# Minibinder substitutions against a bacterial methenyltetrahydrofolate cyclohydrolase

The surface studied on this bacterial methenyltetrahydrofolate cyclohydrolase ran along the helix near the start of the chain, across part of a second helix and a strand, and onto neighboring loops. It mixed hydrophobic side chains with charged and polar ones. The binder was a helical minibinder of 65 residues. No design was made or assayed, and all structures and binding effects are computed.

Target sequence: MTGRHVLSKFGQEIAETVAQIKSNGKRAPHLAAILVGNDGPSQNYVAMKARDCDEVGFNSTVIRMKETISEEKLLDKIAELNADDDIDGFIVQLPLPTHMDENKVILAIDPKKDMDGFCPENVGK

Starting binder: QALEEVERREERWGSLSLEEAIEIAAKEDPSMTRKEIAAEYDFYQILVRLVFPPLKERLREAEQQ

In silico complex, binder last:
């Protein structure tokens, strides 16, 4: 599991860049991730993203919500992150529980903060 | 000088293709699949987009002191 960081050279360059931000007295970039439920692969993906953030010096916040949470409460949390000036970007880890409309949730994310909305494999389709 | 180096790094990251990332990753961990490598590449591209614009702005402000 450790050593699955395939782009470690590029991680070092990002980390040096973040260190320069910090040496200029500015806060580190801050990413958040919402994880709904306990899906095993989703847990692994969020943990990998949090580890990548830590290695490069980003602040990261993982927001864990119960699988049974209502869609409305998830949308309320998204609105909170959209308005939070301390969060530079965030993701909602898919898949969501079946009682939620994934398209509605994705559309609720402020495009300026939507870190998954520009995934190259999605843009190419 | 610091700004110029940051701009060179940004350009290098912007020119990195998925095929190049697969070649690099195959040397680091030959057991990874193309899908796994693509997911890491996509996430690192997100980190790059978040880091370079604010760093360039902050370096410009510091150099004006």
């Amino acid at each position: 599991m450790t050593g699955r960081h395939v782009l470690s050279k590029f991680g070092q360059e990002i980390a040096e860049t973040v260190a320069q931000i910090k040496s200029n007295g500015k806060r580190a970039p801050h990413l958040a991730a919402i994880l709904v439920g306990n899906d095993g692969p989703s847990q692994n993906y969020v943990a990998m993203k949090a580890r990548d953030c830590d290695e490069v010096g980003f602040n990261s916040t993982v927001i864990r919500m119960k699988e049974t949470i209502s869609e409305e409460k998830l949308l309320d949390k998204i609105a909170e992150l959209n308005a939070d000036d301390d969060i530079d970007g965030f993701i909602v880890q898919l898949p969501l529980p079946t009682h939620m409309d994934e398209n509605k949730v994705i559309l609720a994310i402020d495009p300026k903060k939507d870190m998954d909305g520009f995934c190259p494999e999605n843009v190419g389709k | 000088q610091a700004l110029e180096e940051v701009e060179r790094r940004e350009e290098r990251w912007g020119s990195l293709s998925l095929e190049e990332a697969i070649e690099i990753a195959a040397k680091e961990d030959p057991s990874m699949t193309r899908k796994e490598i693509a997911a890491e590449y996509d996430f690192y591209q997100i980190l790059v987009r978040l880091v370079f614009p604010p760093l360039k702005e902050r370096l410009r402000e510091a150099e004006q002191q």

Each mutant was built on the baseline, meaning the best design up to that point, and compared with it. The starting binder had no reliably modelled position on the target, so its contacts could not be assigned.

## I24M

The first mutant exchanged Ile24, in the binder's second helix, for methionine. Predicted affinity was essentially unchanged. The more flexible side chain left the binder's placement uncertain, and the starting design remained the baseline.

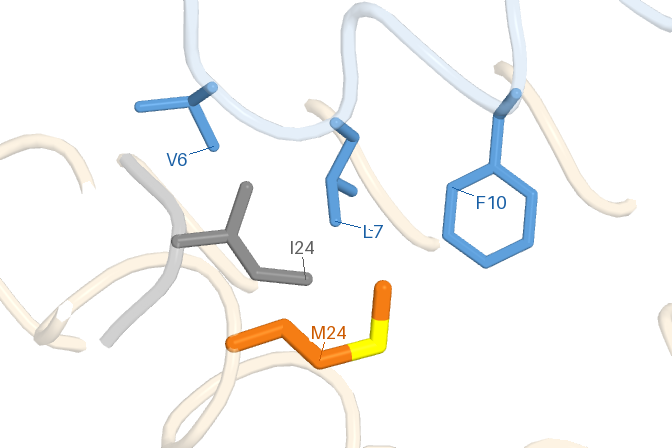
I24M near target Val6, Leu7 and Phe10, with the old side chain gray, the new one orange and target residues blue. Throughout, dashed lines are the polar contacts of just the one model drawn; some don't hold up in repeat predictions, and the text doesn't count them.

## L50I

Leu50, in the binder's third helix, became its β-branched isomer, isoleucine. This was predicted neither to improve nor to impair binding. No dependable binding mode emerged, and leucine stayed.

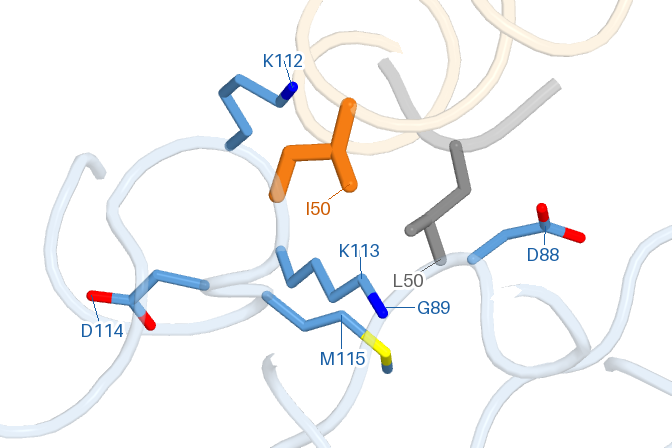
L50I near target Asp88, Asp114 and Met115, with the old binder laid onto the new pose.

## R49K

Lysine replaced the binder's adjacent Arg49, preserving the positive charge. The mutant was about as good a predicted binder as the baseline. It too lacked a trustworthy position on the target and was set aside.

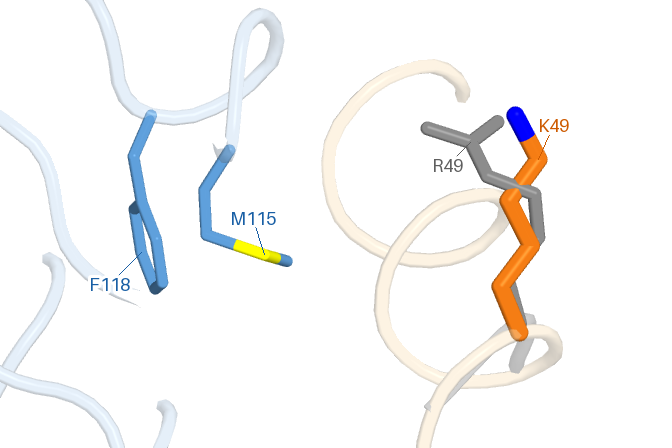
R49K near target Met115 and Phe118.

## E28N

Glu28, in the binder's second helix, gave way to the shorter, neutral asparagine. Predicted affinity held level. Removing this charge did not settle how the binder docked, and glutamate was retained.

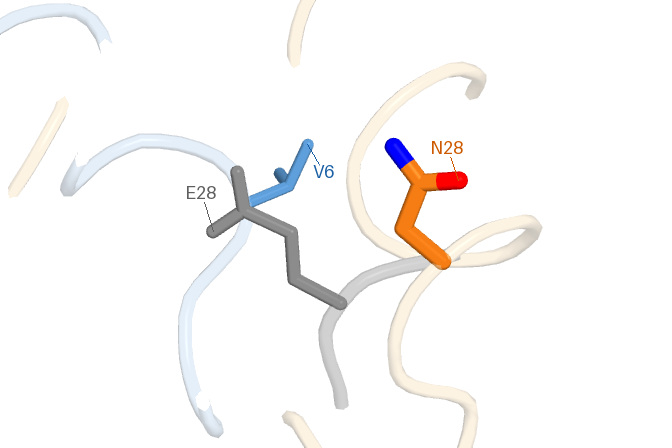
E28N near target Val6, with the old binder laid onto the new pose.

## D42H

Histidine took the place of Asp42 in the binder's third helix. The substitution had no clear effect on predicted binding. The arrangement of the complex was still unresolved, and the baseline stood.

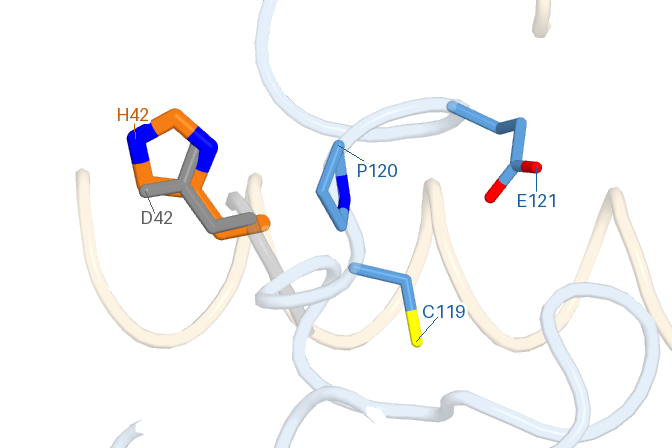
D42H near target Cys119, Pro120 and Glu121.

## R58A

Arg58, late in the binder's third helix and without assignable contacts, was cut back to alanine. Predicted affinity increased greatly, and the mutant became the baseline.

The binder now had a defined position, with Ala58 resting against target Asn24 and Lys26. A long, positive arginine may have been crowded there or repelled by Lys26, whereas a methyl group could let the helix lie close.

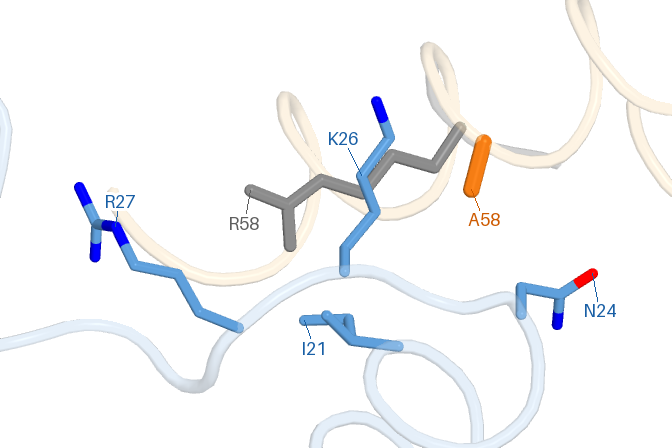
R58A near target Ile21, Asn24, Lys26 and Arg27.

## L55F

Leu55 of the binder's third helix, which lay against target Gln20 and Ile21, was enlarged to phenylalanine. The mutant was a poorer predicted binder, so leucine stayed.

Phe55 kept those neighbors and also reached target Thr17. Binder Glu57 lost its salt bridge to target Lys26, while at the other end of the site binder Asp29 paired with target Arg4 and binder Met32 met target Val6. The rigid ring may have nudged the helix out of its preferred position.

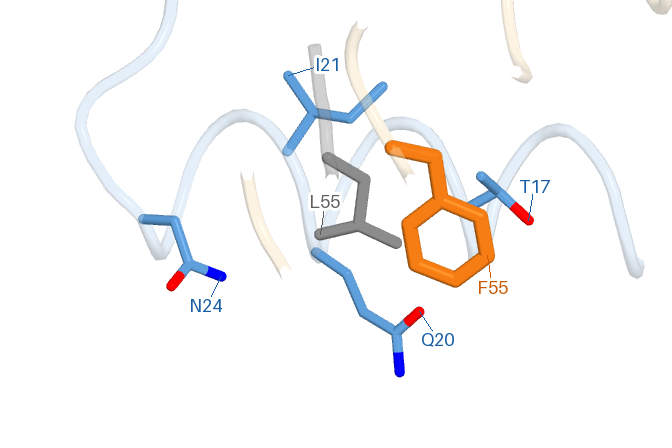
L55F near target Thr17, Gln20, Ile21 and Asn24.

## E40K

This substitution reversed the charge of Glu40, a residue in the binder's third helix that only grazed target Gly3, His5 and Leu7. It was predicted to strengthen binding substantially and joined R58A in the baseline.

Lys40 packed against target Leu7 and formed a salt bridge with target Asp52. Binder Ala25 also reached Leu7, and binder Glu28 hydrogen-bonded to its backbone. Among other shifts, binder Arg9 gained contact with target Glu13 as binder Trp13 lost it. The benefit plausibly came from removing a negative charge near Asp52 and offering Leu7 a longer hydrocarbon stretch.

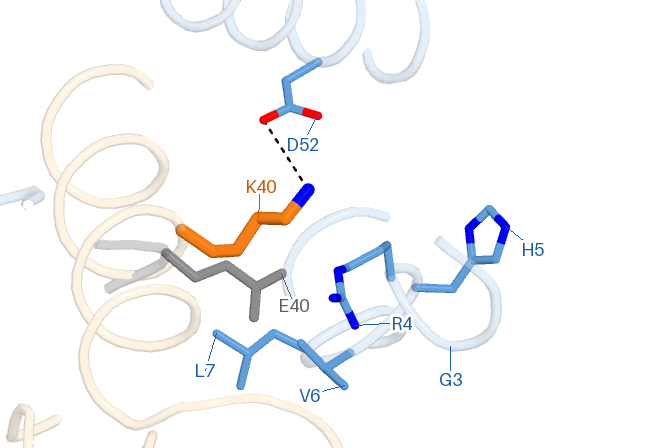
E40K near target Gly3, His5, Leu7 and Asp52.

## K40I and P54S

Binder Lys40, which touched target Leu7 and paired with Asp52, became isoleucine. In the same mutant, serine replaced binder Pro54, which lightly brushed target Ile21. Predicted affinity barely moved, and neither substitution was kept.

Ile40 still packed on Leu7 but could not form the salt bridge, and Ser54 settled against Ile21. This suggested that packing and the absence of a negative charge mattered more at position 40 than the ion pair itself, although P54S could have masked a loss.

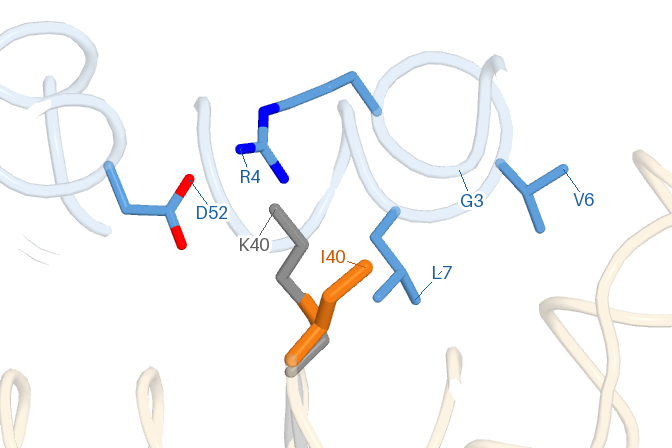
K40I near target Val6, Leu7 and Asp52.

## E11R

Glu11, in the binder's first helix, had no persistent contact with the target and was changed to arginine. The result was a comparable predicted binder, and the baseline stood.

Arg11 found no lasting partner either, probably because it lay outside the interface. Elsewhere, binder Arg9 and Trp13 engaged target Glu13 more closely while the second helix lost packing on target Leu7.

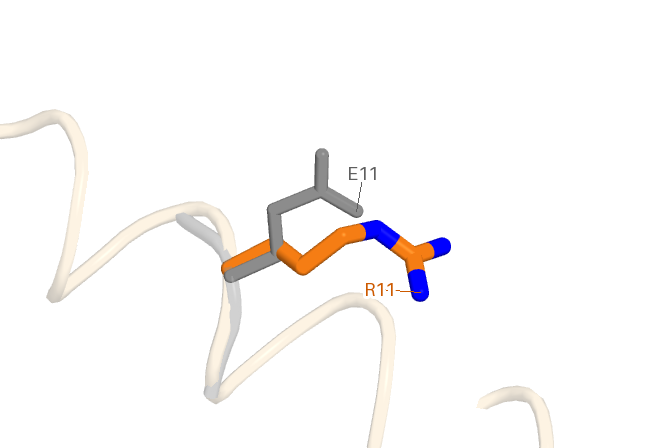
E11R, with no target residue close enough to be drawn.

## I46T and P54S

Ile46, in the binder's third helix, packed on target Met115 and was changed to threonine. Binder Pro54, at the edge of target Ile21, again became serine. The pair was predicted to leave binding much as it was and was not carried forward.

Thr46 stayed against Met115 and added a hydrogen bond to its backbone, while Ser54 again met Ile21. The new bond may merely have offset lost hydrophobic surface, but the two substitutions could not be judged separately.

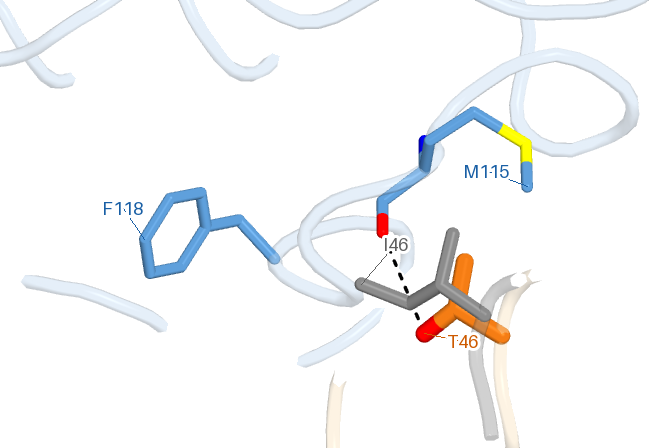
I46T near target Met115 and Phe118.

## R49Y

Tyrosine was substituted for binder Arg49, which made glancing contact with target Asp114 and Met115. Predicted affinity decreased sharply, and arginine was retained.

Tyr49 held no steady contact, and other parts of the third helix lost their grip: binder Phe43 left target Leu31, binder Val51 left target Ile21, and binder Phe52 left target Thr17. A flexible, positive side chain may suit the acidic Asp114 better than a stiff, neutral ring. R49K was compatible with that reading, but said little because that binder had no defined placement.

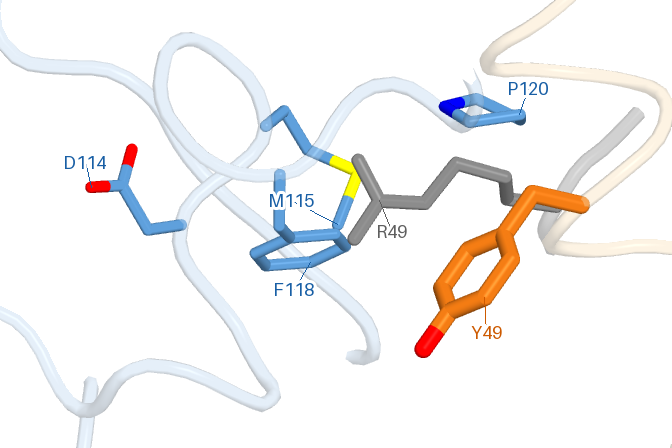
R49Y near target Asp114, Met115, Phe118 and Pro120.

## L55F and E57D

Binder Leu55, lying against target Gln20 and Ile21, was again changed to phenylalanine. Binder Glu57, then just within reach of target Lys26, was shortened to aspartate. Together they were predicted to impair binding severely, and both were dropped.

The binder shifted on the target. Phe55 now contacted target Ile21, Arg27, Pro29 and Asp88, while Asp57 had no stable partner. Binder Ala25 and Lys40 came off target Leu7, and binder Leu50 came off target Phe58. The ring was a likely contributor, given its earlier effect alone, but the share due to E57D was unknown.

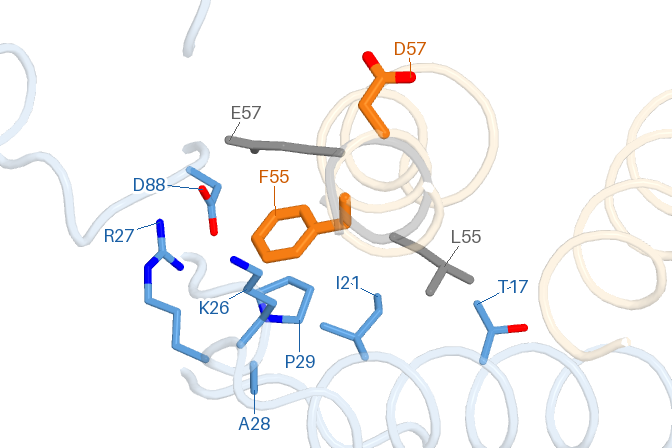
L55F and E57D near target Ile21, Lys26, Arg27, Pro29 and Asp88.

## D29S

Asp29, in the loop after the binder's second helix, touched target Gly3 and was replaced with serine. Predicted binding stayed about the same, so the baseline did not change.

Ser29 made no consistent contact, and binder Ala21, Ile24 and Ala25 lost their packing on target Leu7. The same losses had accompanied E11R, suggesting that these contacts were marginal.

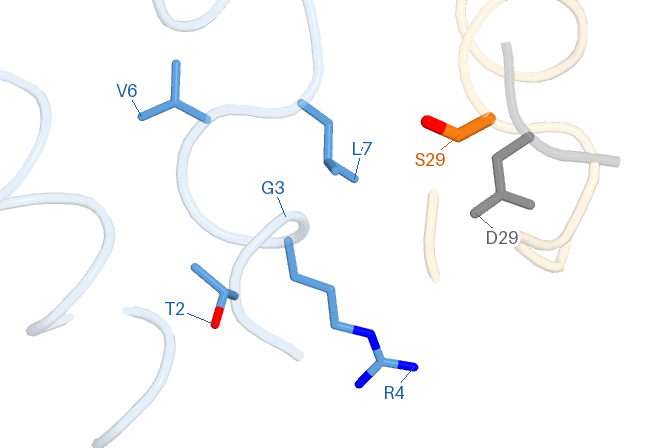
D29S near target Gly3, Arg4, Val6 and Leu7.

## I46V

Binder Ile46, the neighbor of target Met115, was trimmed to valine. The mutant was neither a better nor a poorer predicted binder and was not adopted.

Val46 still packed on Met115, and binder Trp13 regained contact with target Glu13. The missing carbon apparently contributed little.

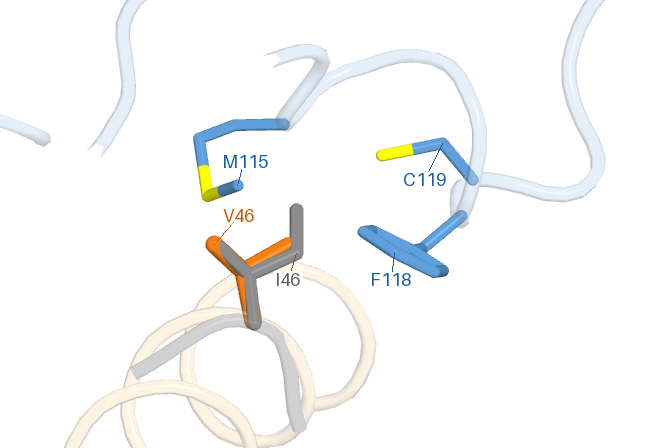
I46V near target Met115, Phe118 and Cys119.

## I46L

The same binder residue, Ile46 against target Met115, was changed to leucine. There was no appreciable change in predicted affinity, and isoleucine remained.

Leu46 touched both Met115 and Gly117 of the target, while the binder's second helix lost some packing on target Val6 and Leu7. With threonine, valine and leucine all accommodated, this part of the surface seemed undemanding about shape.

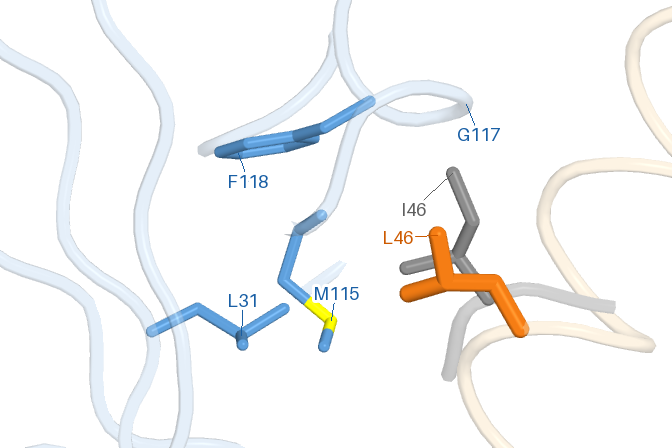
I46L near target Leu31, Met115, Gly117 and Phe118.

## K27A and V51A

Two binder residues became alanine. Lys27, in the second helix, had no regular target contact, whereas Val51, in the third, packed on target Thr17, Ile21 and Phe58. The pair was predicted to improve binding and became the baseline.

Ala27 remained clear of the target, and Ala51 touched only Phe58. Binder Leu55 gained target Thr17 and binder Met32 gained target Leu7, although binder Ala21, Ile24 and Glu28 lost contacts with Leu7. A smaller residue at 51 may have let the helix seat more closely, and alanine at 27 may have favored helix formation. Neither was tried alone, so the credit could not be divided.

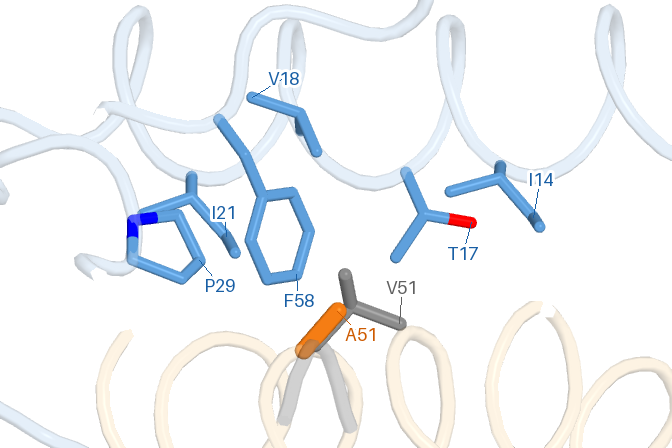
V51A near target Ile14, Thr17, Ile21 and Phe58.

## The resulting design

The best design carried K27A, E40K, V51A and R58A. It was a far better predicted binder than the starting sequence, and its interface was modelled with confidence.

Final binder: QALEEVERREERWGSLSLEEAIEIAAAEDPSMTRKEIAAKYDFYQILVRLAFPPLKEALREAEQQ

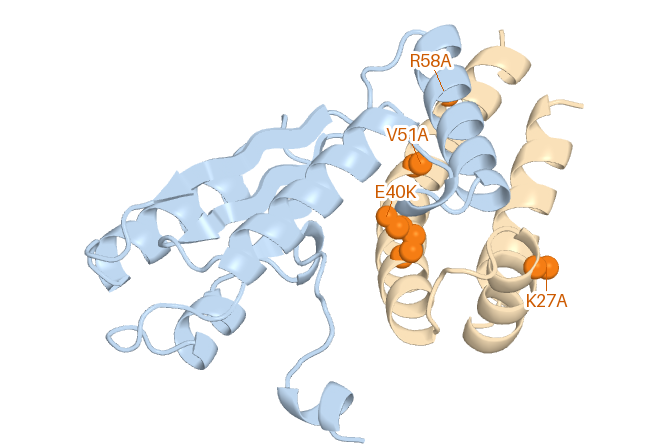
The whole final complex, with the target pale blue, the binder pale orange and side chains that differ from the start as orange spheres.

## What the predictions favor on this target

The predictions favored a hydrophobic face carried mainly by the binder's third helix. Binder Tyr44 covered target Val6, Leu7, Phe10 and Ile14, while binder Phe43 lay against target Leu31, Lys49, Asp52 and Cys53. Binder Leu47, Val48, Leu50 and Ala51 together covered target Ile14 and Phe58, and binder Trp13, Leu16, Ala21 and Ile24 surrounded target Phe10. At the polar rim, binder Arg12 paired with target Glu13, binder Glu61 paired with target Lys26, and binder Arg9 hydrogen-bonded to target Thr17 and Gln20. Most of these binder positions were never varied in a well-defined complex, so their importance was inferred from the structure.

The clearest predicted preferences were for a small residue at binder position 58, beside target Asn24 and Lys26, and a non-acidic one at 40 that could pack on target Leu7, with lysine also pairing with Asp52. Leucine suited 55, arginine suited 49 beside the target's Asp114 loop, and alanine at 51 was favored in combination with K27A. Positions 11, 29 and 46 were permissive. The predictions argued against arginine at 58, glutamate at 40, and the aromatic rings tried at 49 and 55.